Interviewer: The site on this target, a glutaredoxin, features a tryptophan in a loop, with a proline beside it. The binder is a nanobody, and both chains are numbered sequentially, without an antibody numbering scheme.

Target sequence: MTDAATRIGDLVKTNDVVLFMKGTPLFPQCGFSSRAIAILDRLGATYETVDVLQDPEIRQGIKAYSDWPTIPQLYVKGEFVGGSDIMMEMFESGELQQLVTAEA

Starting nanobody: QVQLVESGGGLVQPRGSLRLSCAASGFTSPIAVMSWYRQAPGKEREMVSTISIREGETNYSDSVKGRFTISRDNAKNTVYLHMNSLKPEDTAVYYCNARTARLNPWGQGTQVTVSS

Predicted complex (target, then binder):
């Protein structure tokens, strides 16, 4: 079994936008995850999601990976961006659009 | 000018207790997470505890779990680290950190020394 830090690293480095969330885009399981998905959809972003409720090792490991105590967590181009509160602030300012659409 | 000011450090005997405070001021955007880190001489800075400001969710390093408690007083823009059952290996400079959408500032640190 590959350890959580390795699996998280692979996901965030091989995909431009990854959201670790509770539930799925169609069936989010908490309001913060629902809001994060709504923001990404409003931006027209292409993104991958990881449902941490189906993977307790990832759920525990993602908090240590980022030193961030909550779900959801957004990663863009391998870099941790923040959770729902930061995503909302950046969405309102236009900074998240710029980050998600910037060429690598 | 954003500012994080730690206080409450000092010299304490093993199995003693201390409470650290970190007061935040000058922030014009909401703080999402506040954290305590520590750095012992010759070691890298390590996370001790984090708290989400709106949700109150906490996380702890394994080395302090069960002994330390992070808490917040949102009305005072302050987080606390309640440190119990202190050990000599807890000796370090303790730093407060805050995260907003744009900023990730650090305090100047407060020394905690646990005498053997």
């Amino acid at each position: 079994m590959t350890d959580a830090a390795t699996r998280i690293g692979d996901l965030v480095k091989t995909n431009d936008v990854v959201l670790f969330m509770k539930g799925t885009p169609l069936f989010p399981q908490c309001g913060f995850s629902s809001r994060a998905i709504a923001i990404l959809d409003r931006l027209g972003a292409t993104y991958e999601t990881v449902d941490v409720l189906q993977d307790p090792e990832i759920r525990q490991g993602i908090k240590a990976y980022s030193d961030w105590p909550t779900i959801p967590q957004l990663y863009v181009k391998g870099e941790f961006v923040g959770g729902s509160d930061i995503m909302m602030e950046m969405f309102e300012s236009g900074e998240l659009q710029q980050l998600v659409t910037a060429e690598a | 000018q954003v500012q994080l000011v730690e206080s409450g450090g000092g010299l304490v005997q093993p199995r003693g207790s201390l409470r650290l405070s970190c007061a935040a001021s000058g922030f014009t955007s909401p703080i999402a997470v506040m954290s305590w880190y520590r750095q012992a001489p010759g070691k890298e800075r390590e996370m001790v505890s984090t708290i989400s400001i709106r949700e109150g969710e906490t996380n702890y390093s394994d080395s302090v779990k069960g002994r330390f408690t992070i808490s917040r007083d949102n009305a005072k823009n302050t987080v606390y680290l309640h440190m119990n059952s202190l050990k000599p290996e807890d000796t370090a400079v303790y730093y407060c950190n805050a995260r907003t959408a744009r900023l990730n500032p650090w305090g100047q640190g407060t020394q905690v020394t646990v005498s053997s």

What surrounds that tryptophan?

Designer: The target's Trp68 shares its loop with Asp67, Pro69 and Thr70. Helices contribute residues such as Phe32, Lys63, Asp85, Ile86 and Glu95, and a strand supplies Val81. Every structure and outcome here is computed, and no affinity is measured.

Interviewer: How does the binder substitution Val33Trp, in CDR1, fare?

Designer: It scores far below the starting design. Valine rests against the target's Trp68 and Pro69, whereas the variant has no reliable placement. A bulky indole probably cannot fit against those rings.

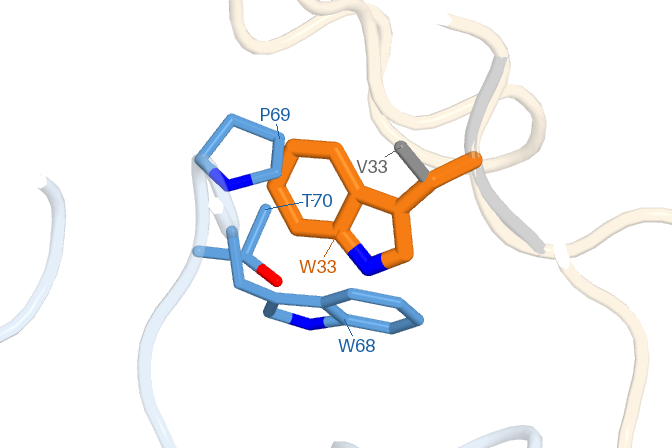
Val33Trp is overlaid on the earlier pose near target Trp68, Pro69 and Thr70, with the old side chain gray, the new one orange and target residues blue. These views use one predicted model apiece and draw its polar contacts as dashes; the discussion ignores those that don't recur across predictions.

Interviewer: What about Glu55Trp, in CDR2?

Designer: Predicted affinity falls sharply. Glutamate lies against the target's Phe32 and Thr70. An aromatic neighbor for Phe32 sounds attractive, but no dependable complex emerges, so the site may need something slimmer or more polar.

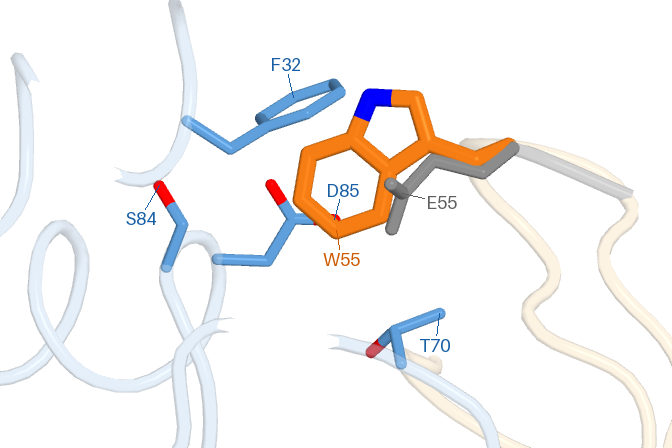
Glu55Trp is overlaid on the earlier pose near target Phe32, Thr70 and Asp85.

Interviewer: And Arg54Tyr with Glu57Asp, both in CDR2?

Designer: The pair ranks far lower. Arg54 touches the target's Phe32 and forms a salt bridge with Asp85, despite the like charge of Arg35 nearby. Glu57 meets the target's Thr70. Tyrosine cannot make that bridge and aspartate has less reach, but with the docking now uncertain, neither can be singled out.

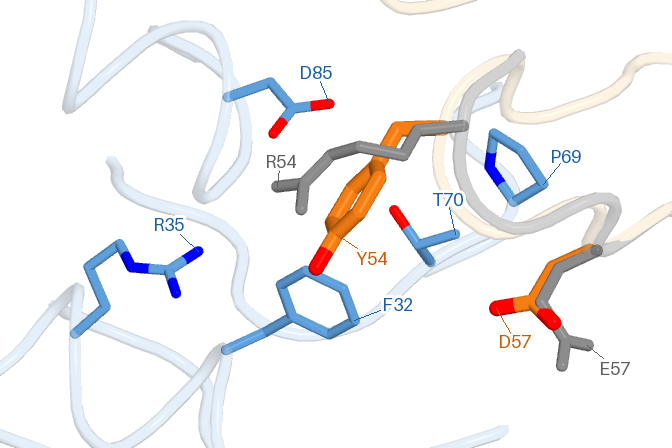
Arg54Tyr and Glu57Asp are overlaid on the earlier pose near target Phe32, Arg35, Thr70 and Asp85.

Interviewer: What does Arg99Tyr do in CDR3?

Designer: The calculation strongly disfavors it. Arginine lies along the target's Trp68 and hydrogen-bonds to the backbone of Val81. The variant finds no convincing fit, perhaps because a rigid ring cannot do both jobs.

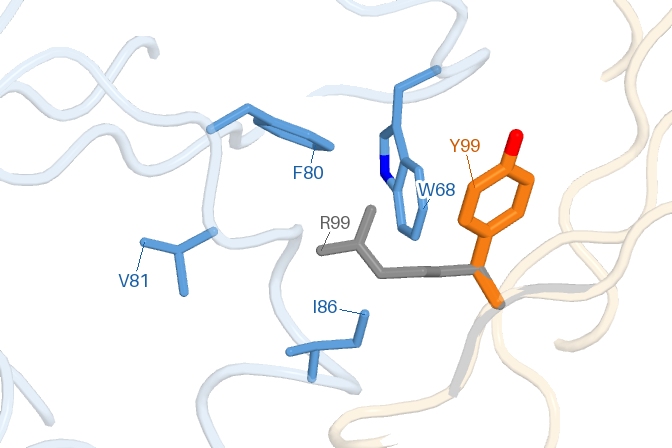
Arg99Tyr is overlaid on the earlier pose near target Trp68, Phe80, Val81 and Ile86.

Interviewer: How about Val33Ile?

Designer: It scores far below the running best, still the starting design. Just one added methylene leaves the placement unreliable. Together with the tryptophan result, this suggests that valine already fills the space beside the target's Trp68 and Pro69.

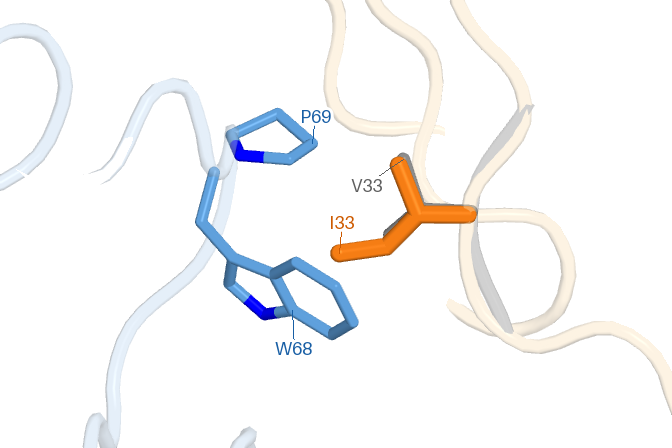
Val33Ile is overlaid on the earlier pose near target Trp68 and Pro69.

Interviewer: What happens with Arg54Trp and, in CDR3, Arg102Lys?

Designer: Predicted affinity falls steeply. The arginines form salt bridges with the target's Asp85 and Glu95, respectively. Tryptophan removes one charge, while lysine keeps the other on a shorter side chain. No trustworthy structure results, and either could be responsible.

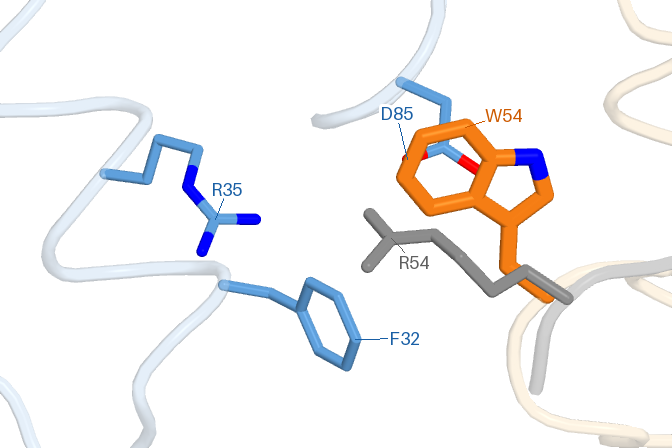
Arg54Trp is overlaid on the earlier pose near target Phe32, Arg35 and Asp85.

Interviewer: And Ala32Gly, in CDR1, with Glu55Ser?

Designer: That design ranks much lower, with no settled binding mode. Alanine's methyl touches the target's Trp68 and Ile86, and glycine removes it. Serine also shortens the side chain facing Phe32 and Thr70, so two patches may lose contact at once.

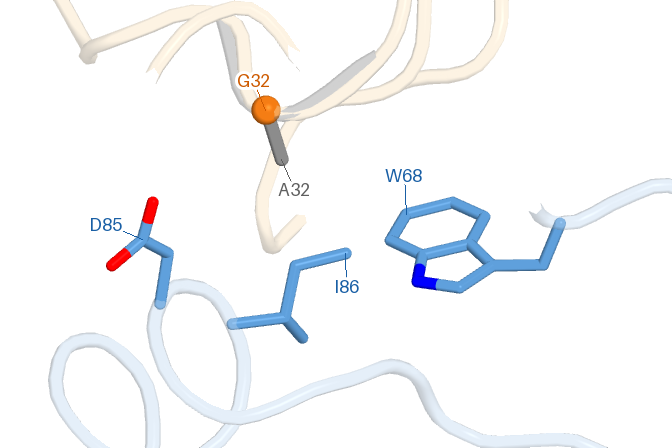
Ala32Gly is overlaid on the earlier pose near target Trp68, Asp85 and Ile86.

Interviewer: Where does Glu55Leu land?

Designer: It scores far below the running best. Leucine could in principle cover the target's Phe32 as glutamate does, yet the complex is poorly defined. Its branching or its lack of a polar tip may be the problem.

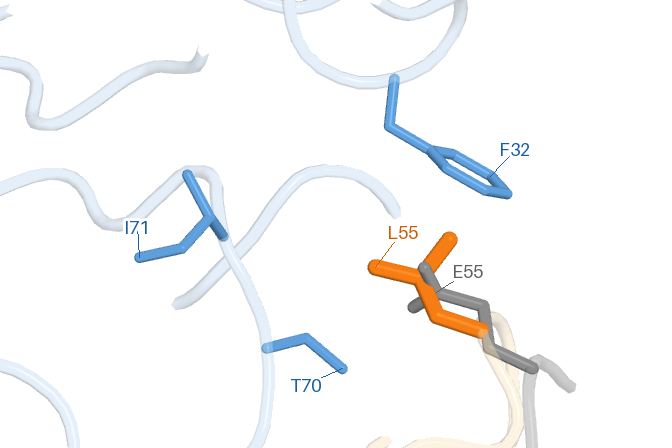
Glu55Leu is overlaid on the earlier pose near target Phe32, Thr70 and Ile71.

Interviewer: And Glu55Ser alone?

Designer: It is heavily disfavored, again without a credible placement. Serine is polar but probably too short to reach the target's Phe32 and Thr70. Since it does this much alone, the earlier pairing says little about Ala32Gly.

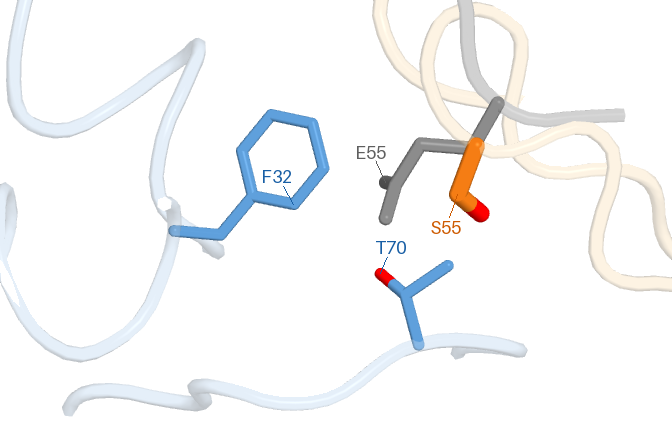
Glu55Ser is overlaid on the earlier pose near target Phe32 and Thr70.

Interviewer: What comes of Thr50Ser, in CDR2?

Designer: It ranks about level, so the starting design stays. Threonine sits against the target's Pro69, while serine only grazes Pro69 and Asp67. Elsewhere, the binder's Pro30 picks up contact with the target's Glu89. Threonine's methyl seems dispensable.

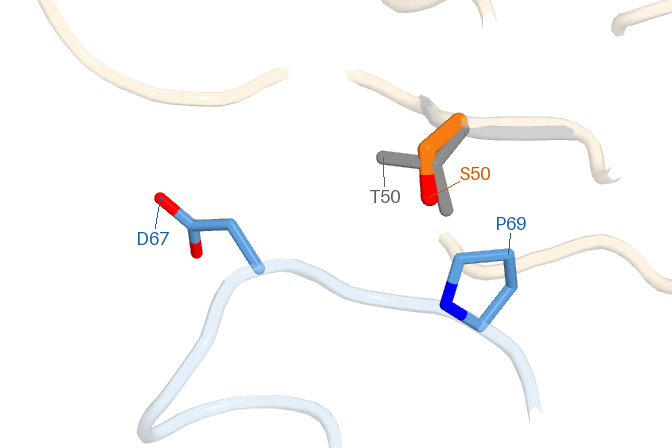
Thr50Ser is shown with target Asp67 and Pro69.

Interviewer: How does Thr50Asn with Glu55Gln compare?

Designer: Predicted affinity rises sharply, making this the running best. Asn50 keeps the contact with the target's Pro69 and adds a hydrogen bond to the backbone of Asp67. Gln55 still meets Phe32 and Thr70, though the binder's Arg54 loses its contact with Phe32.

Glutamine preserves glutamate's length and polar tip, a combination that tryptophan, leucine and serine lack. Both the new hydrogen bond and the removal of a negative charge may help, but the credit cannot be divided.

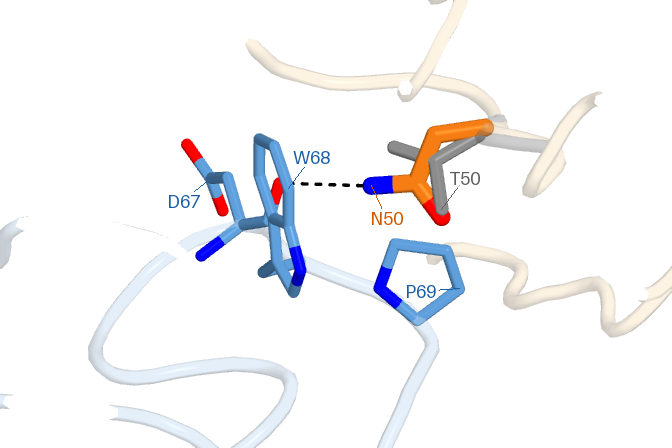
Thr50Asn is shown with target Asp67, Trp68 and Pro69.

Interviewer: On that background, what does Leu103Glu do in CDR3?

Designer: The design scores about the same, and the substitution is not kept. Neither side chain makes lasting contact with the target, which fits the lack of effect.

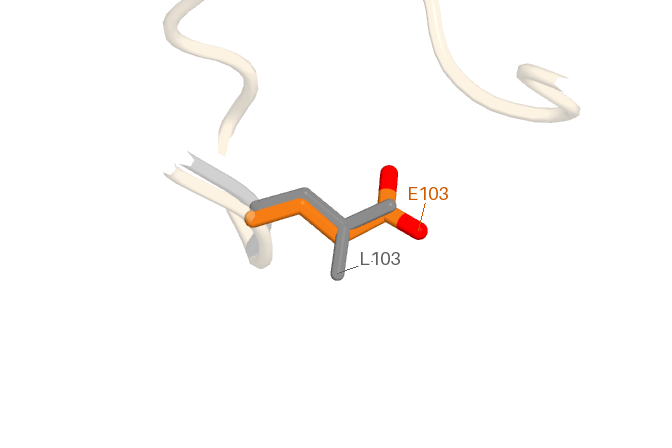
Leu103Glu is shown with no target residue close enough to draw.

Interviewer: What about Ser52Tyr with Asn59Arg, in CDR2?

Designer: Together they rank far lower, and the docking becomes uncertain. Ser52 only brushes the target's Pro69 and Thr70, while Asn59 rests on Pro69. Tyrosine might crowd that loop, or arginine might be repelled by the target's Lys63.

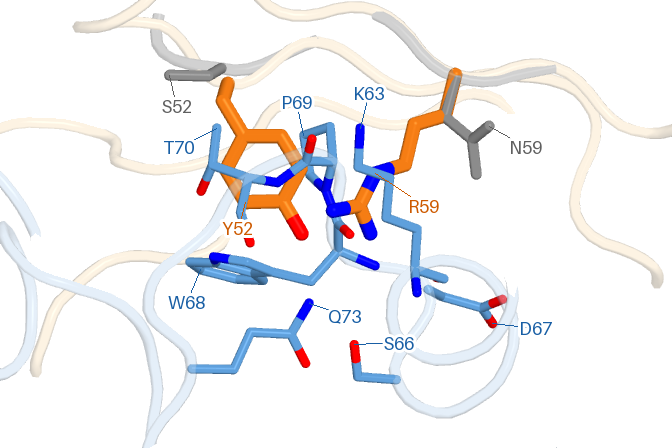
Ser52Tyr and Asn59Arg are overlaid on the earlier pose near target Lys63, Asp67, Pro69 and Thr70.

Interviewer: And Asn59Tyr alone?

Designer: The calculation favors it, and it becomes the running best. Where asparagine meets just the target's Pro69, tyrosine also reaches Lys63 and Ala64, plausibly burying more nonpolar surface. Meanwhile, contact with the target's Ile86 passes from the binder's Ala101 to Arg99.

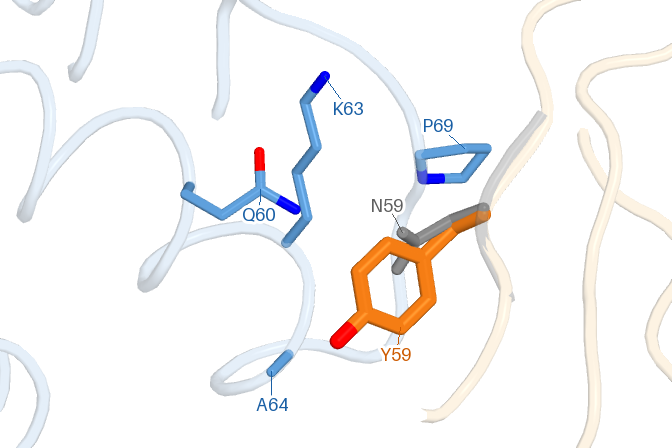
Asn59Tyr is shown with target Gln60, Lys63, Ala64 and Pro69.

Interviewer: How does Gln55Gly with Arg99Val do?

Designer: Predicted affinity falls a long way, and no reliable complex forms. Glycine has no side chain to offer the target's Phe32 and Thr70. Valine cannot reproduce arginine's reach across Trp68 and Ile86 or its side-chain hydrogen bonding toward Val81. Either loss might suffice.

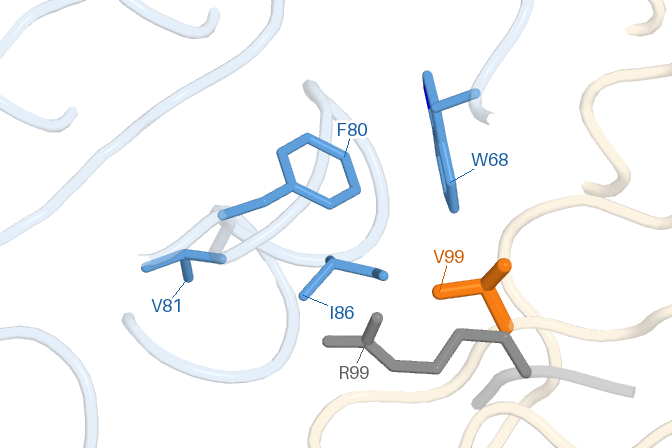
Arg99Val is shown with target Trp68, Phe80, Val81 and Ile86.

Interviewer: What about Tyr59Leu with Leu103Glu?

Designer: It scores above the running best, and both substitutions are kept. Leucine retains the target's Lys63 and Pro69 and trades Ala64 for Asp67. The binder's Pro30 gains contact with the target's Glu89, while Gln55 loses Thr70.

Glu103 still has no steady partner and made little difference alone on an earlier background, so Leu59 is the likelier contributor. The contacts do not clearly explain its edge over tyrosine.

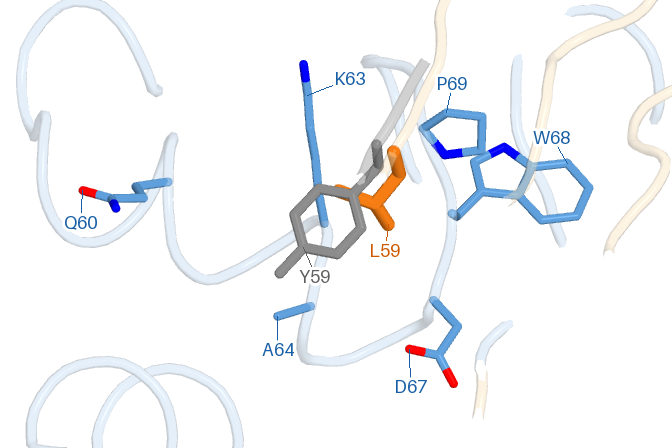
Tyr59Leu is shown with target Lys63, Ala64, Asp67 and Pro69.

Interviewer: Which design is best overall?

Designer: That one, carrying Thr50Asn, Glu55Gln, Asn59Leu and Leu103Glu relative to the start. It ranks far higher than the starting design, and its interface is predicted with confidence.

Final sequence: QVQLVESGGGLVQPRGSLRLSCAASGFTSPIAVMSWYRQAPGKEREMVSNISIRQGETLYSDSVKGRFTISRDNAKNTVYLHMNSLKPEDTAVYYCNARTARENPWGQGTQVTVSS

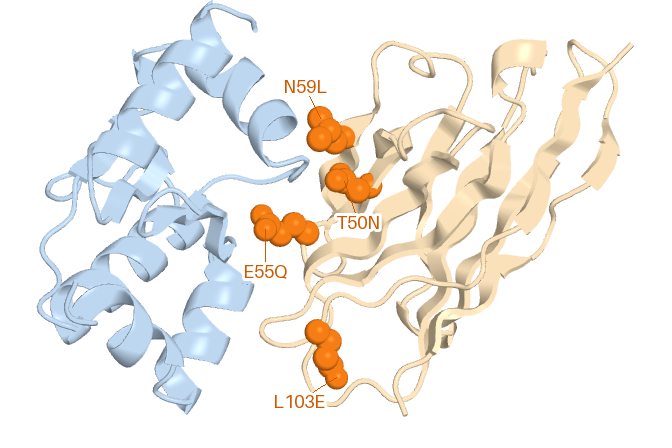
The whole final complex shows the target in pale blue and the binder in pale orange, with side chains that differ from the start as orange spheres.

Interviewer: So what does this target want from a binder?

Designer: The predictions favor a close fit around the target's loop from Asp67 to Thr70. On the binder, that means valine at 33 against Trp68 and Pro69, and a sizeable, uncharged side chain at 59, leucine or tyrosine, spanning Lys63 and Pro69. Asparagine at 50, bonding to the Asp67 backbone, is favored together with glutamine at 55 beside Phe32. Arginine at 99 lies along Trp68 and bonds to the Val81 backbone.

The binder's Ala32 against Trp68 and Ile86, the Tyr37 hydrogen bond to Asp67, and the salt bridges from Arg54 to Asp85 and Arg102 to Glu95 persist, though none is tested alone. The calculation disfavors enlarging residue 33, putting a short or hydrophobic side chain at 55, and exchanging Arg99 for tyrosine.